# Nanobody design against phosphocarrier protein HPr

Target, HPr from the Terrabacteria group: MAERTVTIASTHGLHARPASIFTQAAAKAGVPVQLSKGDKSVNAASILGVISLGIDHNDDVVLSVEGDDADAVLDELAALLTTDHDAA

Starting nanobody, numbered sequentially along the chain: QVQLVQSGGGLVQAGGSLRLSCAASVRASSLDVMGWYRQAPGKQRELVADILRSGIELYADSGKGRFTISRDNAKNTVYLQMNRLKPEDTAVYYCHALSARRPGNPAWGQGTQVTVSS

Modelled complex:
């Protein structure tokens, strides 16, 4: 189990479009991935779960990854979360 | 500093194909995410496709089934193959790259116009 705190870069938060991309990545990671905000944790591969966290711009979230190569998975997922999908 | 140089694009008839290229100044496999966004006139920039360092391919709904992203590590280049193009695909396409080690500091390509005529 490895964890990483990530600050959300998207100007309008982790809304449906960036959430859909992130959940695809989490589902394809080959290992269990959880996303947490505060005391709430959800399966990162669940788009409804991720949206339910109500993540806004500059919120801190925690990625939790099990299995071998957890650091590599964290790098990729963190990079997606730090992309400002709303930049013009 | 990562520099991204784009090529490809241009004018094509509806139903046609184009391949966009994006060459990186560093090893492409050292970047956690590379991919394409596009921006049509009067619309917000939207993600088209990403490829992760692990090789995982991610697609937005708009091009799913028609677009394929790929990476050639020997050439430090990422490609977007766009098939069955529609006038709605007309936009400026921007390559981007990210590393988790440099959060909040994406690299962007210069932009490539794709125009699909009906």
């Amino acid at each position: 189990m490895a964890e990483r705190t990530v600050t959300i870069a998207s100007t309008h938060g982790l809304h449906a479009r960036p959430a859909s991309i992130f959940t695809q990545a989490a589902a394809k990671a080959g290992v269990p991935v959880q996303l947490s905000k505060g005391d709430k944790s959800v399966n990162a591969a669940s788009i409804l779960g991720v949206i339910s966290l109500g993540i806004d711009h500059n919120d801190d979230v925690v990625l939790s990854v099990e299995g071998d190569d957890a650091d590599a998975v964290l790098d990729e997922l963190a990079a997606l979360l730090t992309t400002d999908h709303d930049a013009a | 500093q990562v520099q991204l140089v784009q090529s490809g694009g241009g004018l094509v008839q509806a139903g046609g194909s184009l391949r966009l290229s994006c060459a990186a100044s560093v090893r492409a496999s050292s970047l956690d995410v590379m991919g394409w966004y596009r921006q049509a006139p009067g619309k917000q920039r939207e993600l088209v496709a990403d490829i992760l360092r692990s090789g995982i391919e991610l697609y937005a709904d708009s091009g799913k089934g028609r677009f394929t992203i790929s990476r050639d590590n020997a050439k430090n280049t990422v490609y977007l193959q766009m098939n069955r193009l529609k006038p709605e695909d007309t936009a400026v396409y921007y390559c981007h790259a990210l590393s988790a080690r440099r959060p909040g500091n994406p690299a962007w390509g210069q932009g490539t116009q794709v125009t699909v005529s009906s």

All structures and outcomes here were predicted computationally, and none was checked by experiment.

## Step 1

Predicted binding with p.Ser54Tyr + p.Glu57Asp + p.Pro103Leu worsened sharply. In CDR2, Ser54 had hydrogen-bonded to the target's Glu76 through both backbone and side chain, and a bulky tyrosine may not have fitted there. Glu57 had made a backbone hydrogen bond to the target's Lys28, and Pro103 in CDR3 had rested on its Thr82. The variant had no reliable pose, and the starting design remained the parent sequence.

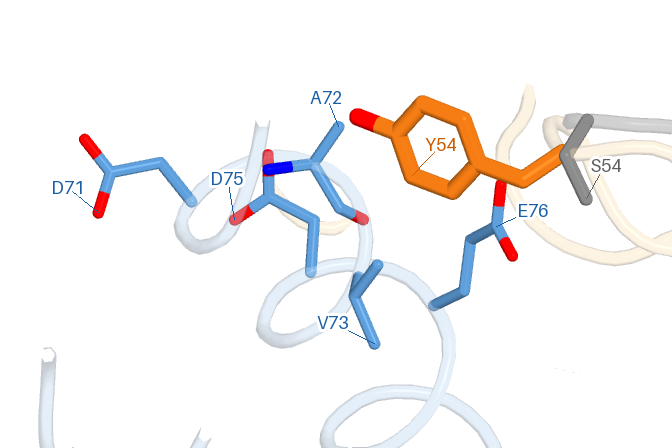
Edit p.Ser54Tyr overlaid on the parent pose near Asp75 and Glu76, with the old side chain gray, the new one orange and target residues blue. The close-ups each come from a single predicted structure, whose polar contacts are dashed; the discussion ignores those that don't recur across predictions.

## Step 2

Engineered into the parent sequence, p.Glu57Ile + p.Tyr59Phe loosened predicted binding. Both CDR2 positions kept their backbone hydrogen bonds, to the target's Lys28 and Gln24 respectively. Elsewhere, binder Arg53 gained a backbone bond to target Glu76, but binder Val33 and Leu58 lost their packing on target Ala79 and Ile21. That lost packing may explain the decline, and the edits were dropped.

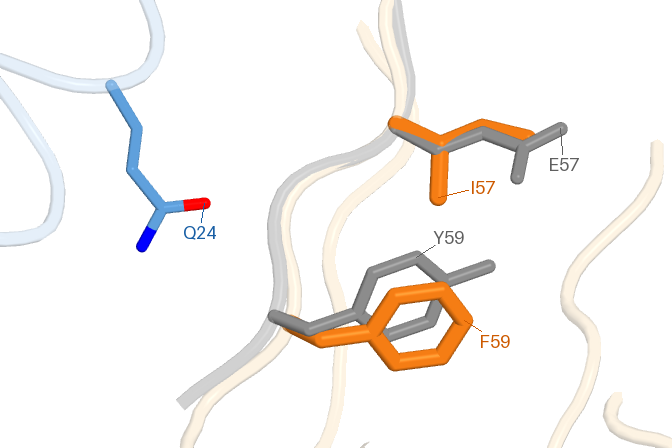
Edits p.Glu57Ile + p.Tyr59Phe beside target Gln24.

## Step 3

According to the prediction, p.Ile56Pro + p.Leu58Gln made the binder much worse at holding the target. Ile56 had leaned on the target's Lys28, while Leu58 had covered its Ile21, Gln24, Ala25 and Leu80. Polar glutamine probably suited that largely hydrophobic patch poorly, and proline may have distorted CDR2. No dependable pose emerged, and neither edit was kept.

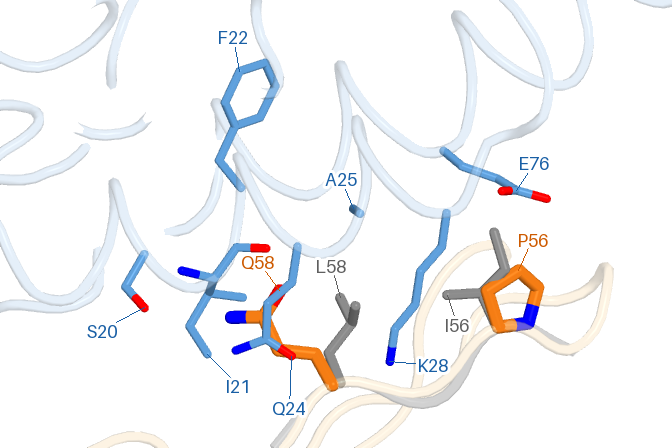
Edits p.Ile56Pro + p.Leu58Gln overlaid on the parent pose near target Ile21, Gln24, Ala25 and Lys28.

## Step 4

Following p.Arg53Asn + p.Ser54Asn + p.Leu58Gln, the target was predicted to be bound far worse than by the parent sequence. Neutral asparagine could not replace Arg53's salt bridge to the target's Asp75. The other edits altered Ser54, the partner of target Glu76, and again made position 58 polar. The binder's placement became uncertain, and the set was discarded.

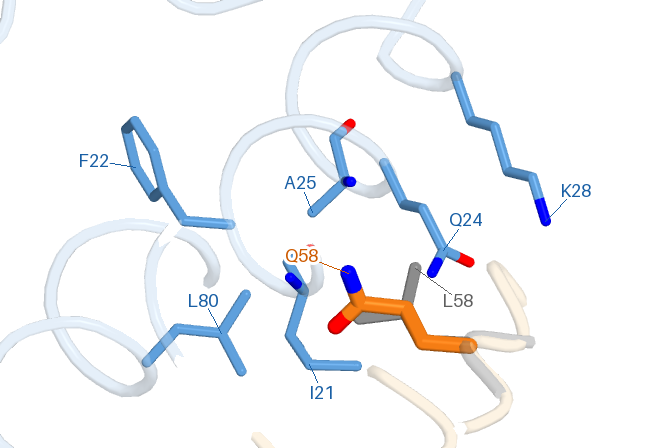
Edit p.Leu58Gln overlaid on the parent pose near target Ile21, Gln24, Ala25 and Leu80.

## Step 5

When p.Arg53His + p.Ser54His + p.Gly104Gln was engineered into the binder, the target found it a far looser partner in the prediction. Histidine, shorter than arginine and mostly uncharged, was probably a poor partner for the target's Asp75, and at position 54 it may have crowded the target's Glu76. Gly104 in CDR3 had only grazed target Thr82. No trustworthy pose showed which edit mattered, and the parent sequence stood.

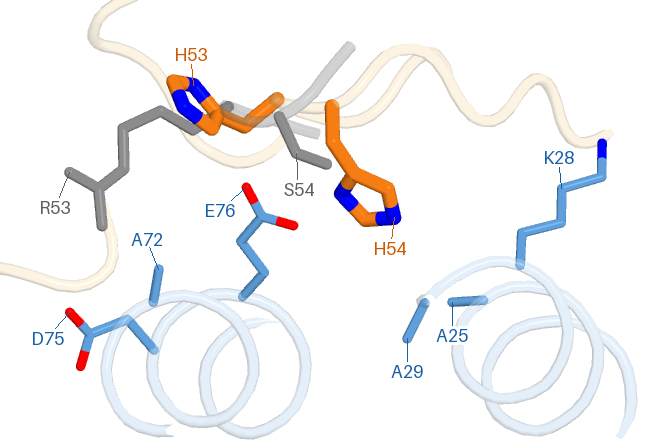
Edits p.Arg53His + p.Ser54His with target Lys28, Asp75 and Glu76.

## Step 6

With p.Leu98Gly + p.Pro106Ala, the modelled binder appeared to bind the target more tightly. Leu98 had packed against the target's Ala79 and Thr83, whereas Gly98 made no lasting contact, and position 106 made none before or after.

The gains lay elsewhere. Binder Arg101 settled against target Asp75, with which it formed a salt bridge, and binder Arg53 packed on target Glu76 and made a backbone hydrogen bond to it. Binder Val33 and Pro103 lost their packing on target Ala79 and Thr82. Removing a bulky side chain and a rigid proline may have let CDR3 reseat itself, though neither edit was tested alone. This variant became the parent sequence.

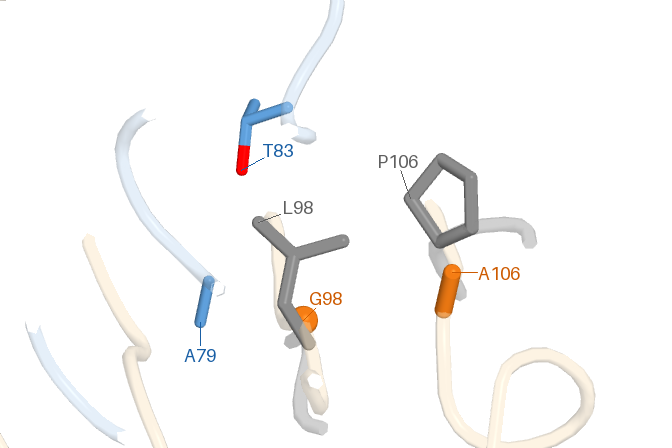
Edits p.Leu98Gly + p.Pro106Ala with target Ala79 and Thr83.

## Step 7

Predicted binding with p.Gly98Ser + p.Arg101Lys held at about the same level. Ser98 brushed the target's Ala79 and Thr83. Lys101 only grazed the target's Asp75, giving up the salt bridge but also arginine's unfavorable closeness to target Arg4. Binder Arg53 bridged to Asp75 instead and Val33 regained target Ala79, while binder Ala100 lost its packing on target Ala78 and Ala79. These shifts seemed to cancel, and the edits were not carried forward.

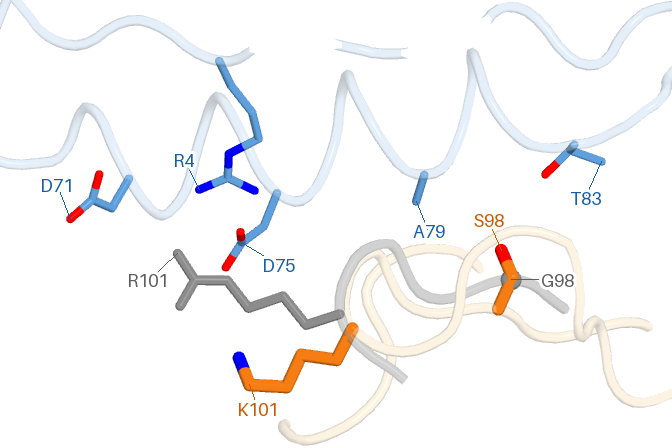
Edits p.Gly98Ser + p.Arg101Lys with target Arg4, Asp75, Ala79 and Thr83.

## Step 8

Engineered into the parent sequence, p.Ile56Gly + p.Tyr59Phe + p.Arg101Phe greatly loosened predicted binding. Glycine removed the side chain that had rested on the target's Lys28, and Phe101 had no charge to offer its Asp75. Phe59 had already proved able to keep the backbone bond to target Gln24, although in a variant predicted to bind less well. The pose was unreliable, and the edits were dropped.

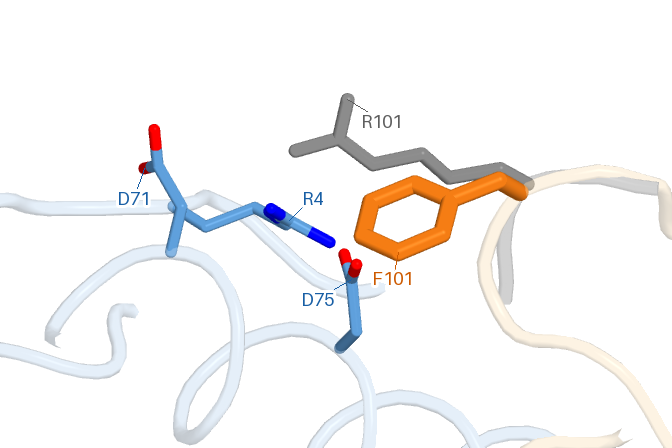
Edit p.Arg101Phe overlaid on the parent pose near target Arg4, Asp71 and Asp75.

## Step 9

According to the prediction, p.Asp32Arg + p.Tyr59His + p.Arg101Lys made the binder far worse at holding the target. Asp32 in CDR1 had packed on the target's Asp75 and Ala79, despite sharing a negative charge with the former. Reversing that charge might have been expected to help, but no credible pose resulted. Since Lys101 had been tolerated in step 7, suspicion fell more on Arg32 or on His59, beside target Gln24. None was kept.

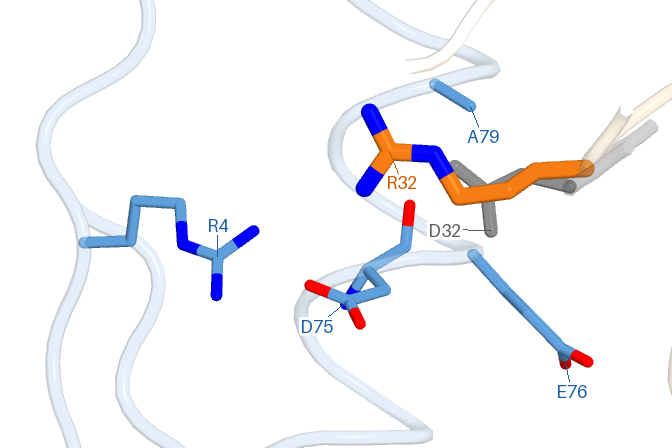
Edit p.Asp32Arg with target Arg4, Asp75, Glu76 and Ala79.

## Step 10

Following p.Asp32Lys + p.Ser54Asn + p.Leu58Phe, the target was expected to be bound much worse than by the parent sequence. A positive residue facing the target's Asp75 again came with an uncertain pose. However, Asn54 could have upset the bonds to target Glu76, and Phe58 could have overfilled the patch around target Ile21 and Ala25. The set was discarded.

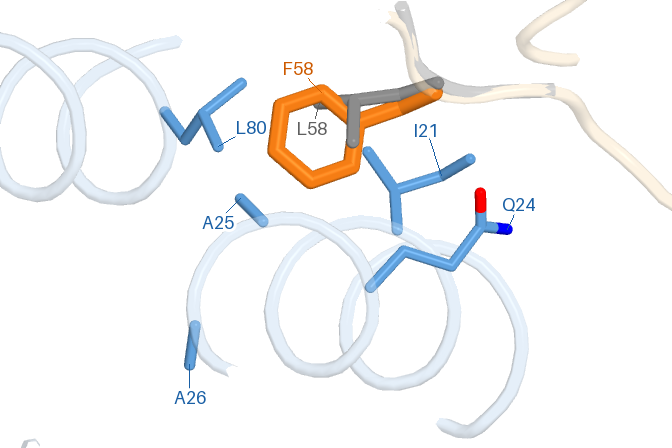
Edit p.Leu58Phe overlaid on the parent pose near target Ile21, Gln24, Ala25 and Leu80.

## Step 11

When p.Leu52Trp + p.Arg53Lys + p.Ala100Pro was introduced, the target found the binder a much looser partner in the model. Leu52 in CDR2 had packed on the target's Glu76 and Leu80, where tryptophan may have been too large. Lys53 kept the positive charge next to Glu76. Proline may have strained CDR3 where Ala100 had lain against target Asp75, Ala78 and Ala79. No clear pose was found, and the parent sequence stood.

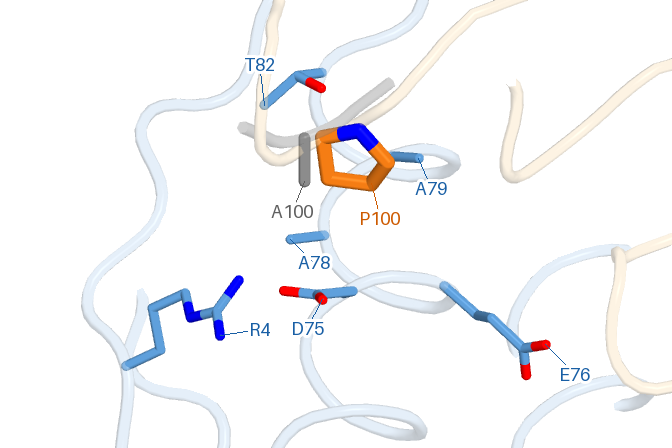
Edit p.Ala100Pro overlaid on the parent pose near target Asp75, Ala78 and Ala79.

## Step 12

With p.Leu52Asn + p.Arg53Val + p.Gly98Ile, the modelled binder appeared to bind far less tightly. Asparagine put a polar group where leucine had met the target's Leu80, and valine removed a positive charge beside the target's Glu76. Isoleucine restored bulk at position 98, possibly undoing the CDR3 shift of step 6. The pose was too uncertain to test these ideas, and the edits were dropped.

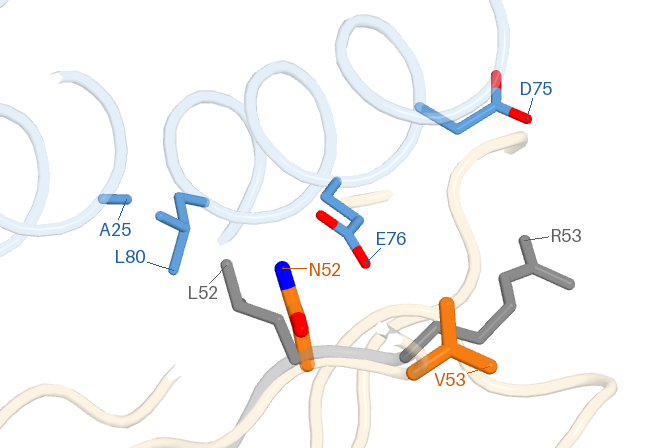
Edits p.Leu52Asn + p.Arg53Val overlaid on the parent pose near target Ala25, Asp75, Glu76 and Leu80.

## Step 13

Predicted binding with p.Leu58Phe + p.Arg101Ser worsened greatly. A rigid ring replaced the leucine fitted among the target's Ile21, Gln24, Ala25 and Leu80, while serine gave up the salt bridge to its Asp75. Either could have accounted for the lack of a dependable pose, and neither was kept.

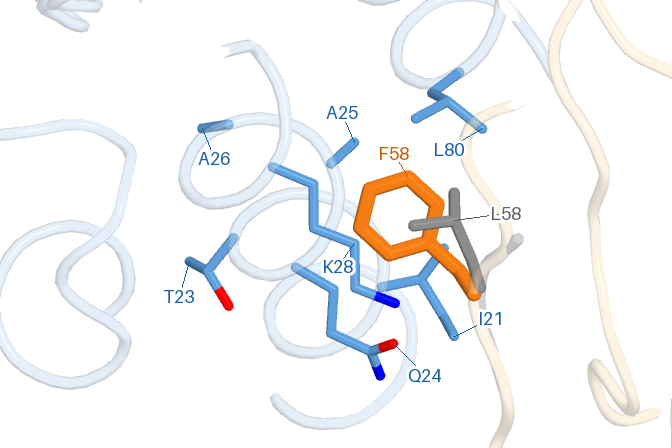
Edit p.Leu58Phe overlaid on the parent pose beside target Ile21, Ala25, Lys28 and Leu80.

## Step 14

Engineered into the parent sequence, p.Tyr59His + p.Ala100Tyr loosened predicted binding severely. Ala100 had sat close against the target helix bearing Asp75, Ala78 and Ala79, probably leaving little room for tyrosine. Tyr59 had bonded to target Gln24 through its backbone, so histidine's effect was harder to judge. The binder could not be placed reliably, and the pair was discarded.

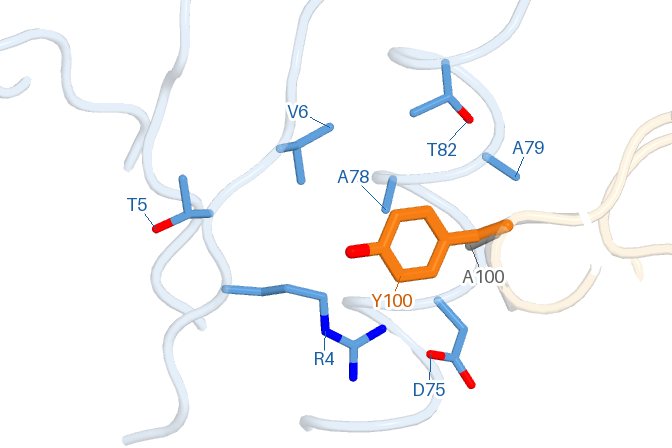
Edit p.Ala100Tyr with target Arg4, Asp75, Ala78 and Ala79.

## Step 15

According to the prediction, p.Glu57His + p.Ser99Thr made the binder much worse at holding the target. Glu57 had bonded to the target's Lys28 through its backbone, and Ser99 in CDR3 had only skimmed its Ala79. These contacts did not explain why no credible pose remained. The parent sequence was retained.

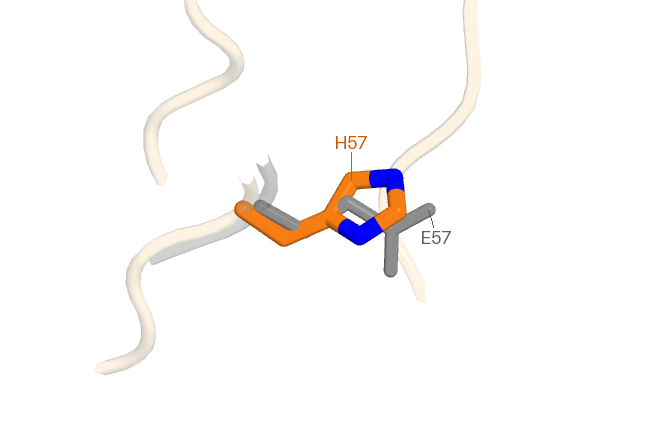
Edit p.Glu57His overlaid on the parent pose, with no target residue close enough to be drawn.

## Step 16

Following p.Leu52Val + p.Ile56Leu, the target was predicted to be bound far worse than by the parent sequence. Both residues stayed hydrophobic, but valine may have been too short to reach the target's Glu76 and Leu80, and leucine presented a different shape to its Lys28. The pose became uncertain, and both edits were dropped.

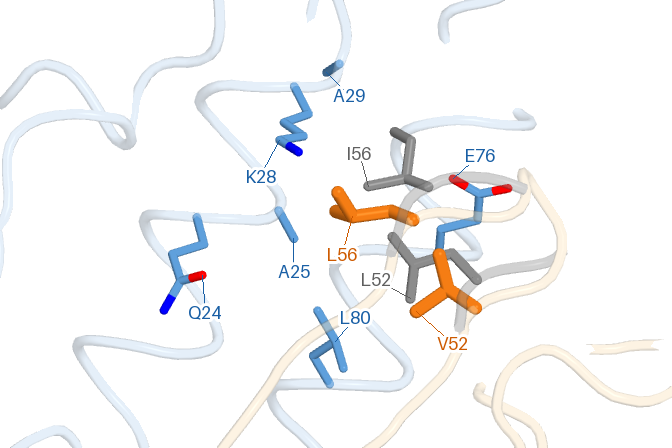
Edits p.Leu52Val + p.Ile56Leu with target Ala25, Lys28, Glu76 and Leu80.

## Step 17

When p.Leu52Gly + p.Tyr59Phe + p.Arg101Glu was engineered in, the target found the binder a far looser partner in the prediction. Glycine removed the side chain covering the target's Leu80, and glutamate probably turned attraction to its Asp75 into repulsion. Phe59 lacked only a hydroxyl, at the position bonded to target Gln24. No reliable pose emerged, and the set was discarded.

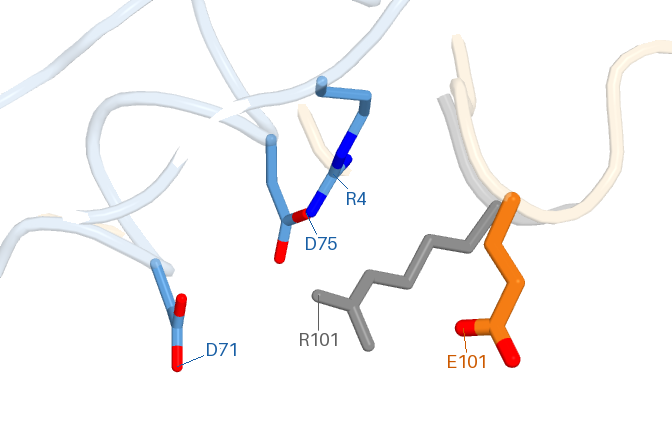
Edit p.Arg101Glu with target Arg4, Asp71 and Asp75.

## Step 18

With p.Leu58Trp + p.Tyr59Ser, the modelled binder appeared to bind much less tightly. Tryptophan was probably too large for leucine's place between the target's Ile21, Ala25 and Leu80. Losing the Tyr59 ring may also have unsettled the backbone that bonded to target Gln24. The placement was unreliable, and the parent sequence stood.

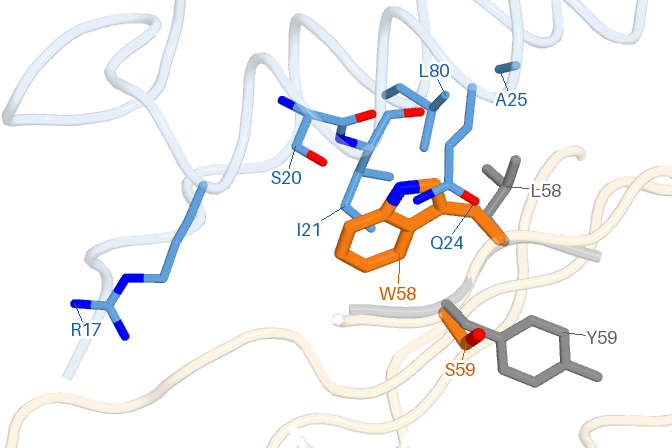
Edits p.Leu58Trp + p.Tyr59Ser overlaid on the parent pose near target Ile21, Gln24, Ala25 and Leu80.

## Step 19

Predicted binding with p.Met34Arg + p.Asp50Gly + p.Leu52Phe improved. Phe52 kept leucine's contacts with the target's Glu76 and Leu80 and also reached its Ala25 and Leu77. Asp50 in CDR2 had grazed the target's Ile21 and Leu80, whereas Gly50 made no lasting contact. Its replacement may have cleared a charge from this hydrophobic surface and made room for the ring. Position 34 in CDR1 had no persistent contact before or after.

Elsewhere, binder Val33 regained target Ala79, framework Gln44 hydrogen-bonded to target His12, and binder His96 packed on target Thr83. Binder Arg101 no longer sat close to target Arg4, while binder Asp32 and Arg53 lost their packing on target Ala79 and Glu76. No edit could be credited alone, and all three were kept.

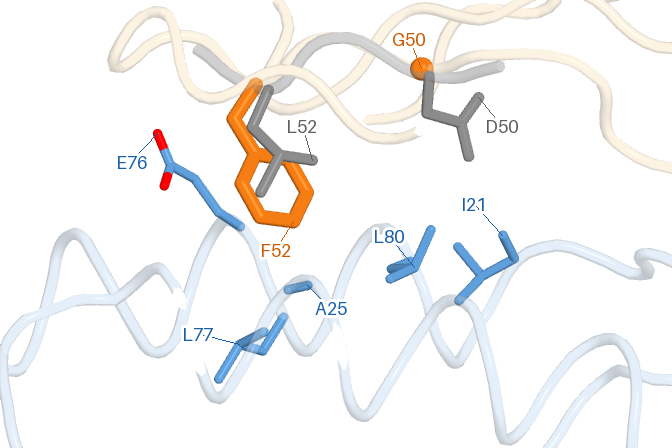
Edits p.Asp50Gly + p.Leu52Phe with target Ile21, Ala25, Glu76, Leu77 and Leu80.

## The final design

The best design combined the edits of steps 6 and 19. It was predicted to bind far better than the starting nanobody, with moderate confidence in the interface.

Final sequence: QVQLVQSGGGLVQAGGSLRLSCAASVRASSLDVRGWYRQAPGKQRELVAGIFRSGIELYADSGKGRFTISRDNAKNTVYLQMNRLKPEDTAVYYCHAGSARRPGNAAWGQGTQVTVSS

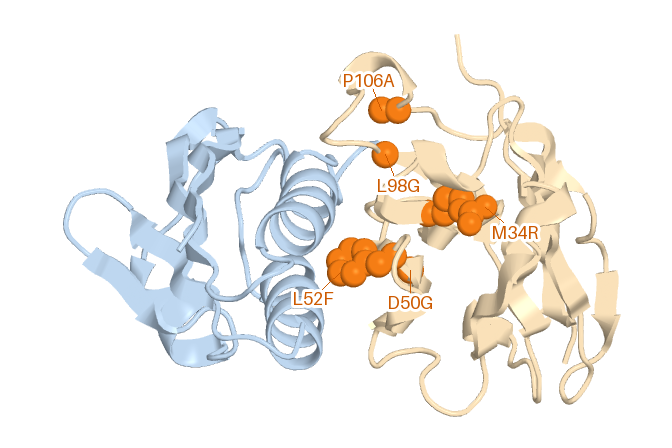
The whole final complex, with the target pale blue, the binder pale orange and side chains that differ from the start as orange spheres.

## What the predictions favor

The predictions favored hydrophobic side chains of the right size against two target helices: Phe52 on the target's Ala25, Glu76, Leu77 and Leu80, Leu58 on its Ile21, Gln24 and Ala25, and Ile56 on its Lys28. Near the target's acidic Asp75 and Glu76, they favored binder Arg101, Arg53 and a small, hydrogen-bonding Ser54. In CDR3 they favored small residues, with glycine or serine at 98 and alanine at 100.

Binder Glu57 and Tyr59 supplied backbone bonds to target Lys28 and Gln24, and no variant replacing either improved. The framework extended the final interface, with Tyr37 bonded to target His85, Gln44 to target His12, Glu46 paired with target Arg17, and Leu47 resting on target Ile21.

Predicted binding suffered in variants with smaller residues or tryptophan at binder position 52, polar or aromatic residues at 58, larger ones at 54 or 100, a positive charge at 32, or no positive charge at 101. Every step combined edits, so these are patterns to steer by rather than isolated effects.